Student: The target is a bacterial LAGLIDADG homing endonuclease domain-containing protein: MTLGSFVRKRKYLFWSTKNYDGLSKEAVVEGILNYGDMNDVRELISLLGIQVVAKIFHEQTNRPRINYRPEVKNYFQLYFQKYA

The starting nanobody, numbered sequentially along its chain, is: EVQLVESGGGLVQPGGSLTLSCAASGFTSGIKDAAWYRQAPGKKRELVAGINDDGDAGYMDSVKGRFTISRDNAKNSVYLQMNSLRAEDTAVYYCATPRDPSWSSSSGYGNLLWGQGTLVTVSS

Co-folded model of the target and the binder:
Amino acid sequence: MTLGSFVRKRKYLFWSTKNYDGLSKEAVVEGILNYGDMNDVRELISLLGIQVVAKIFHEQTNRPRINYRPEVKNYFQLYFQKYA
Amino acid sequence: EVQLVESGGGLVQPGGSLTLSCAASGFTSGIKDAAWYRQAPGKKRELVAGINDDGDAGYMDSVKGRFTISRDNAKNSVYLQMNSLRAEDTAVYYCATPRDPSWSSSSGYGNLLWGQGTLVTVSS
């Protein structure tokens, strides 16, 4: 399964793009962690590996501007501390 | 000045239907990409359906075949037709659009404009 095919099964989560195959891993992680359900999160982790997803999440949350809701950020900080 | 206003929510029995509307005002070039989210009490806000500028629509699995998102560019409005409603669909429904009309799938929570929400209650 490619990242593009993963995204195309979930177009509603990426509703502001026409180019599903052009989305970066970083864009996909941000969208899924913010707005996906836990099945979407588990499938993303299966595709990319938990270490890759955790690394991307940590980089995205160590910026001056963070595109995660506070409750989502807190949840996945704990999640990756436990399982990554 | 730039606003999204949801309407059409209410109390409905299981199996019933509602049409939600989202009217945009203050946009000079009109609404392009839009989505419907919902938030049930005590739960996080979740993305339900989205539609892009080309009219390509997508849905979360639990609403596929029951909900239809559409857009009327002449009225600068977005709609969510909800059929075969279930108790699990009870939530405040919000419409959203990017603040920047540029295409960006990496836009986070802070890049979206939100309406005030409309309550849908599905109960017998």

All structures and changes in binding here are computed predictions, not measurements.

What does p.Gly50Arg do in the binder's CDR2?

Tutor: Predicted affinity falls, so Gly50 stays. The swap puts a long, charged side chain where there was none, but neither design has a reliable placement on the target, so contacts cannot explain the drop.

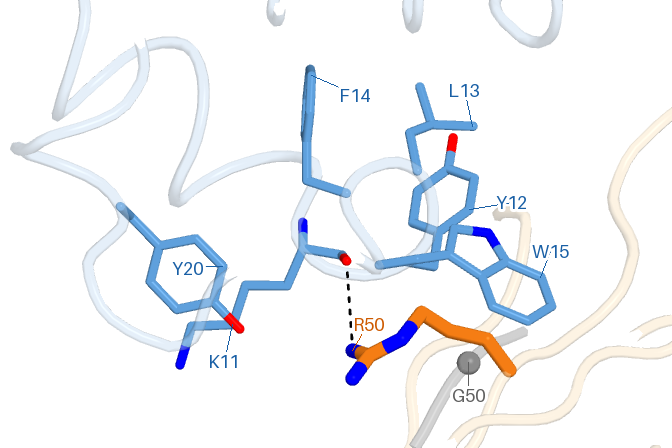
The swap p.Gly50Arg with target Tyr12, Trp15 and Tyr20, showing the old side chain in gray, the new one in orange and target residues in blue. Dashes in these pictures mark polar contacts in a single prediction; the description keeps to bonds found in a majority of the models.

Student: What about p.Ser107Thr + p.Tyr109Glu in CDR3?

Tutor: This variant scores above the start and becomes the best design so far. A well-defined complex emerges, with binder Thr107 resting against target Trp15. Binder Glu109 hydrogen-bonds to target Tyr35, pairs backbone to backbone with target Asn67 and lies against target Arg69. An acid plausibly suits that positive neighbor, though either swap could be responsible.

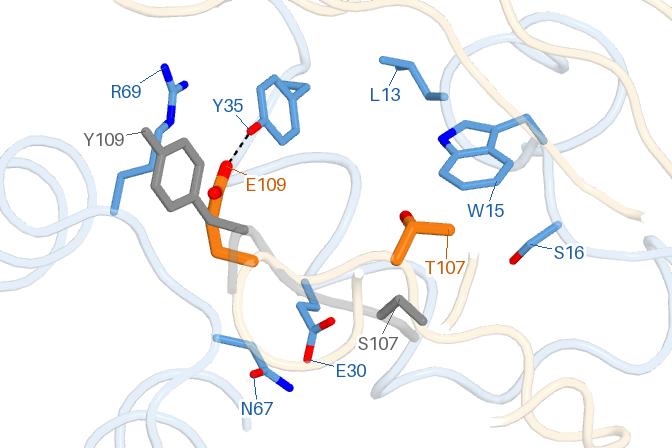
The swaps p.Ser107Thr + p.Tyr109Glu with target Trp15, Tyr35, Asn67 and Arg69.

Student: And p.Asp33Pro in CDR1?

Tutor: Computed binding goes up, and Pro33 is kept. Both old and new residues sit against target Trp15 and Ser16. Proline may offer the indole ring a better surface than a charged aspartate does, or it may stiffen the loop.

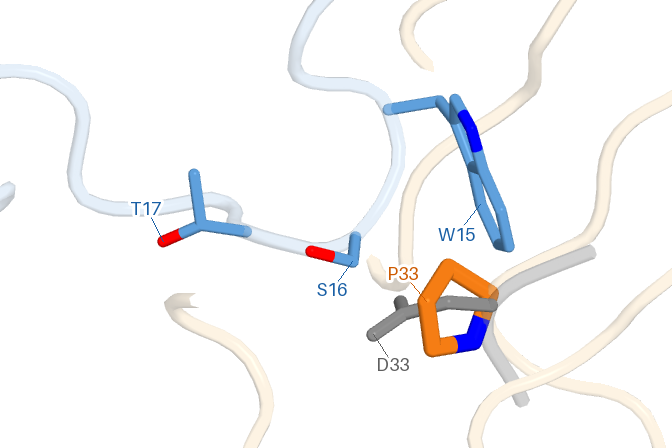
The swap p.Asp33Pro with target Trp15, Ser16 and Thr17.

Student: How does p.Asp56Tyr + p.Pro98Glu fare?

Tutor: It is strongly disfavored by the calculation and is dropped. Binder Asp56, in CDR2, had a salt bridge to target Lys11 and a hydrogen bond to target Tyr20, while CDR3's Pro98 leaned on target Trp15. The variant cannot be placed with confidence. Losing the charge pair could hurt, as could putting a charge beside the ring.

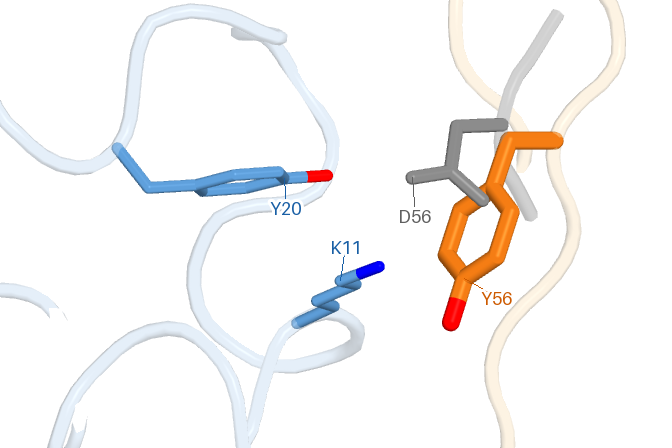
The swap p.Asp56Tyr with target Lys11 and Tyr20.

Student: What happens with p.Ala34Met in CDR1?

Tutor: It is predicted to bind more weakly, so Ala34 remains. Either side chain only grazes target Trp15, and binder Asn52 even gains contact with target Thr17. The contacts do not account for this loss.

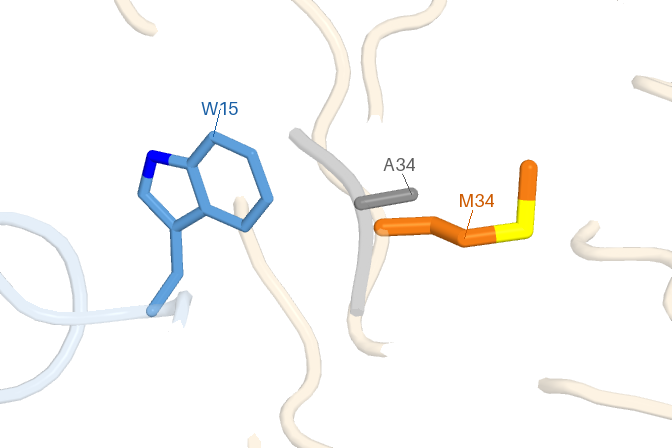
The swap p.Ala34Met with target Trp15.

Student: And p.Gly58Val + p.Glu109Tyr?

Tutor: Predicted affinity falls sharply, and neither swap is kept. Gly58, in the binder's CDR2, only brushed target Tyr12, but binder Glu109 had a hydrogen bond to target Tyr35 and a salt bridge to target Arg69. No dependable complex remains. Removing the acid is a plausible cause, but valine may also fit poorly in glycine's place.

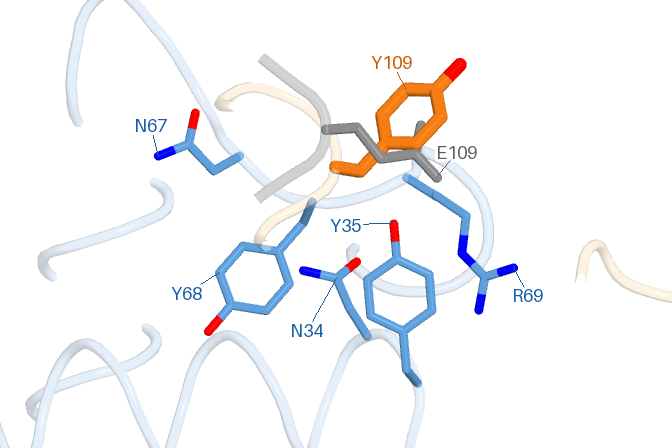
The swap p.Glu109Tyr with target Tyr35, Asn67 and Arg69.

Student: What about p.Ala34Leu + p.Arg99Asp?

Tutor: It scores far below the best design so far and is set aside. Binder Ala34 had marginal contact with target Trp15, and CDR3's Arg99 had no consistent partner on the target, yet the variant's placement becomes uncertain. One or both swaps may disturb the loops.

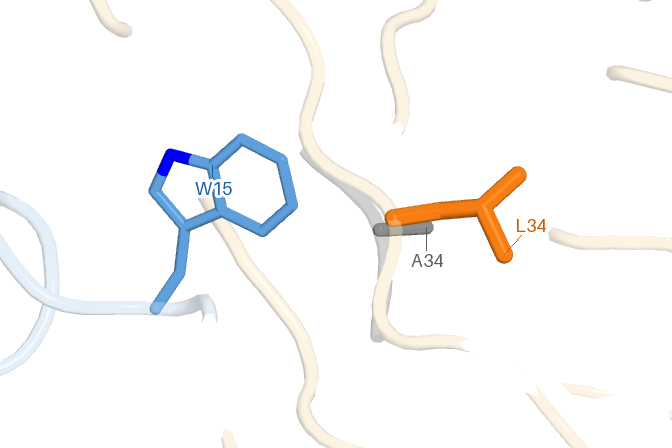
The swap p.Ala34Leu laid onto the earlier design's pose, with target Trp15.

Student: What does p.Ser105Gln do in CDR3?

Tutor: Predicted affinity rises, and Gln105 carries forward. Serine scarcely reached target Ser16, Leu23 and Ala27. Glutamine settles against the latter two and hydrogen-bonds to target Ser24 and to the backbone of target Gly22 and Ser24. Its greater reach and amide tip seem to suit this patch. Binder Asn52 and Ser104 also gain contact with target Thr17.

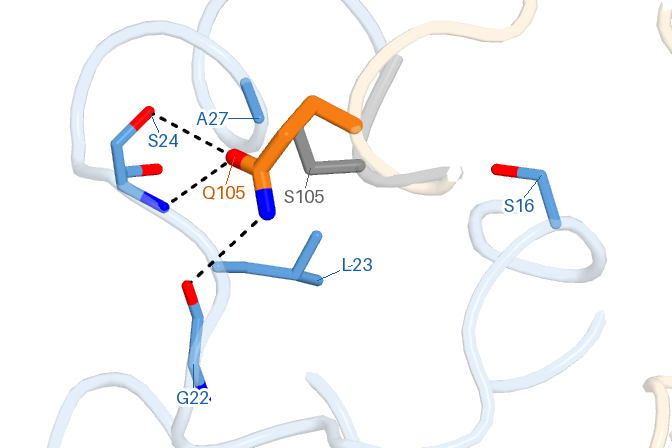
The swap p.Ser105Gln with target Gly22, Leu23, Ser24 and Ala27.

Student: And p.Gln105Ser + p.Glu109Tyr?

Tutor: Computed binding goes down steeply, so Gln105 and Glu109 stay. Serine gives up glutamine's hydrogen bonds and close packing. Tyrosine still lies against target Arg69 but lacks the hydrogen bond to target Tyr35. Binder Leu47, Asp56 and Ser104 also lose packing against target Tyr35, Lys11 and Thr17, respectively. Serine alone already scores below glutamine, while tyrosine's share is not isolated.

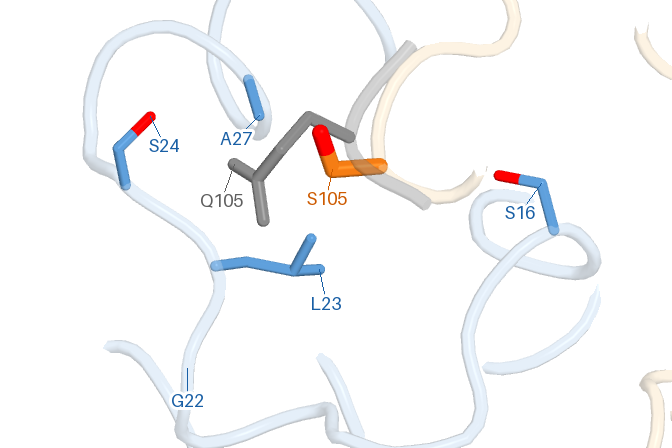
The swap p.Gln105Ser with target Gly22, Leu23, Ser24 and Ala27.

Student: How does p.Asp53Glu + p.Gly110Arg fare?

Tutor: The pair is favored by the calculation, and both are kept. In CDR2, the longer Glu53 lies against target Lys18, which aspartate hardly reached. In CDR3, Gly110's backbone hydrogen bond to target Arg65 gives way to two positive side chains close together. Binder Asp61 likewise nears target Asp37, binder Asn52 loses contact with target Lys18, and binder Gly108 loses a backbone hydrogen bond to target Glu30. Glu53 may outweigh these apparent costs, but the two swaps' effects cannot be separated.

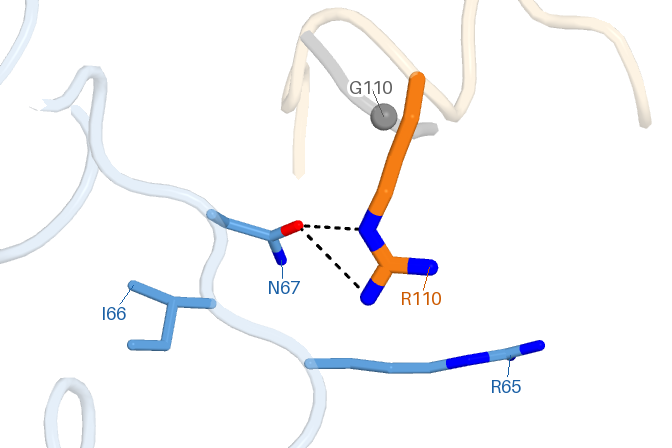
The swap p.Gly110Arg with target Arg65, Ile66 and Asn67.

Student: What about p.Asn111Leu in CDR3?

Tutor: It is predicted to bind more tightly and becomes the best design so far. Both residues merely skim target Asn67, so the contacts leave the gain unexplained.

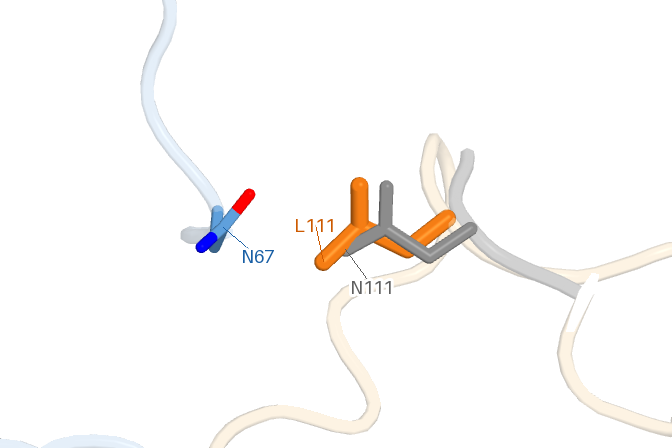
The swap p.Asn111Leu with target Asn67.

Student: And p.Ala35Tyr in the binder's CDR1?

Tutor: Predicted affinity falls a long way, so the alanine stays. Its methyl group sat against target Trp15, and with tyrosine no convincing arrangement emerges. There is probably too little room for another ring.

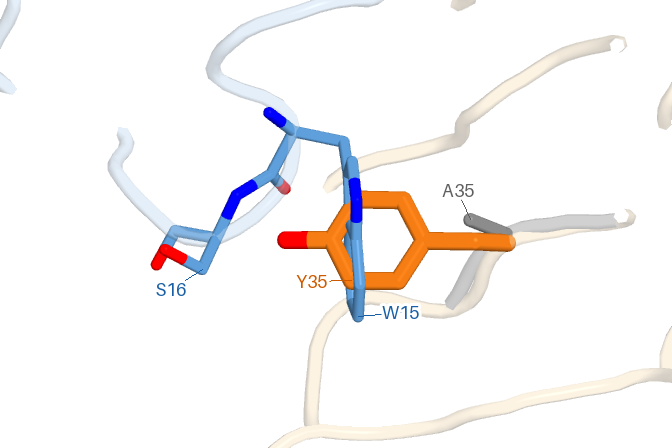
The swap p.Ala35Tyr laid onto the earlier design's pose, with target Trp15 and Ser16.

Student: What happens with p.Arg99Lys in CDR3?

Tutor: Computed binding is about the same, and Arg99 is retained. Neither residue holds a lasting contact with the target, and the positive charge is preserved. Binder Asp56 gains packing against target Lys11, without evident benefit.

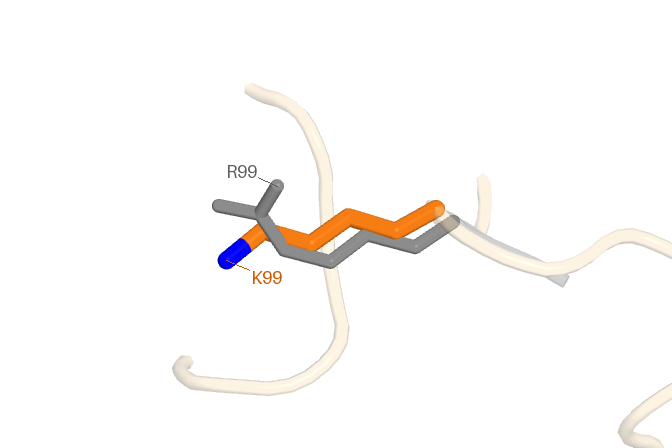
The swap p.Arg99Lys, with no target residue close enough to draw.

Student: What does p.Ile51Leu do in CDR2?

Tutor: It scores roughly level with the best design so far, which keeps Ile51. These similar hydrophobic residues both make only glancing contact with target Trp15.

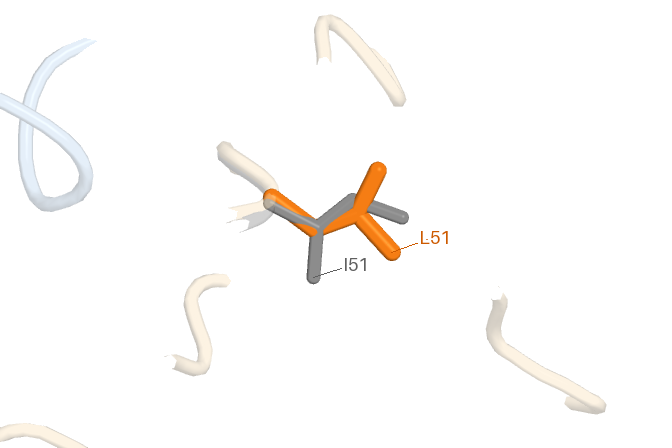
The swap p.Ile51Leu, with no target residue near enough to show.

Student: And p.Ala96Tyr in CDR3?

Tutor: It is predicted to bind far more weakly and is discarded. Binder Ala96 only just reached target Trp15, and the variant has no trustworthy placement. A large ring at the loop's base may crowd its neighbors.

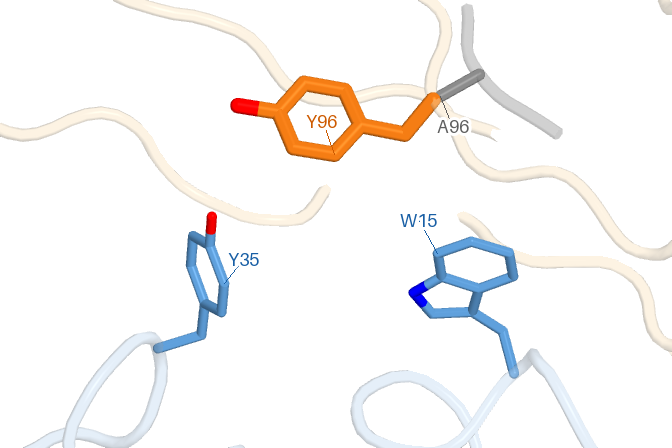
The swap p.Ala96Tyr with target Trp15 and Tyr35.

Student: How does p.Gln105Thr fare?

Tutor: Computed binding goes down, so Gln105 stays. Threonine keeps contact with target Leu23 but loses target Ala27 and the hydrogen bonds to target Gly22 and Ser24. Binder Glu53 also loses a salt bridge to target Lys18, and binder Ser104 its contact with target Thr17. Like serine, threonine appears too short.

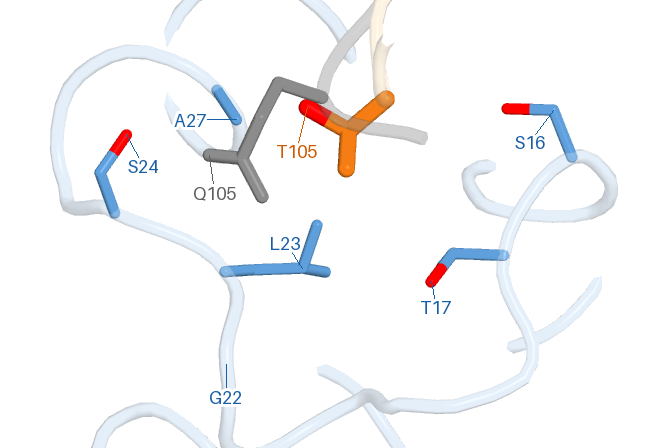
The swap p.Gln105Thr with target Gly22, Leu23, Ser24 and Ala27.

Student: Which design is best overall?

Tutor: It carries p.Asp33Pro + p.Asp53Glu + p.Ser105Gln + p.Ser107Thr + p.Tyr109Glu + p.Gly110Arg + p.Asn111Leu. It scores far above the start and has a confidently predicted interface.

Its sequence is: EVQLVESGGGLVQPGGSLTLSCAASGFTSGIKPAAWYRQAPGKKRELVAGINEDGDAGYMDSVKGRFTISRDNAKNSVYLQMNSLRAEDTAVYYCATPRDPSWSQSTGERLLLWGQGTLVTVSS

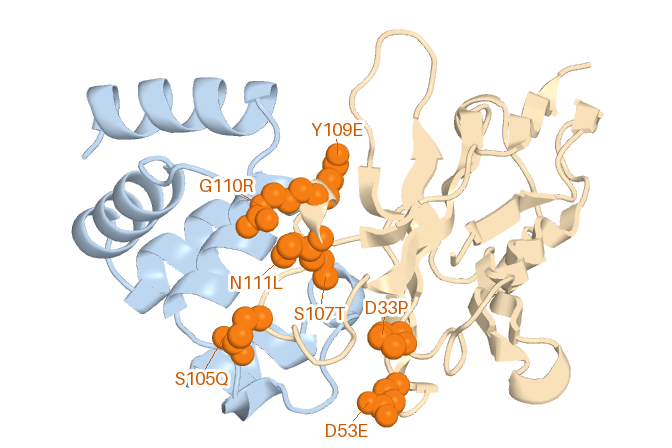
The whole final complex, with the target pale blue, the binder pale orange and side chains that differ from the start as orange spheres.

Student: What does this target want from a binder?

Tutor: The predictions favor compact, uncharged side chains around target Trp15, namely binder Pro33, Ala35, Pro98 and Thr107. Binder Leu112 and framework residues Tyr37 and Leu47 complete that lining.

Around this center they favor binder acids facing the target's basic residues: Glu53 at Lys18, Asp56 at Lys11, and Glu109 at Arg69, where it also hydrogen-bonds to target Tyr35. Support for each acid comes from paired swaps, so it is less certain. At binder position 105 they favor glutamine, which reaches the target backbone at Gly22 and Ser24. Binder Leu111 is also preferred, for reasons the contacts do not show.

The predictions argue against shortening binder Gln105, against bulky replacements for binder Ala34, Ala35 or Ala96 and, more tentatively, against trading binder Asp56 or Glu109 for tyrosine.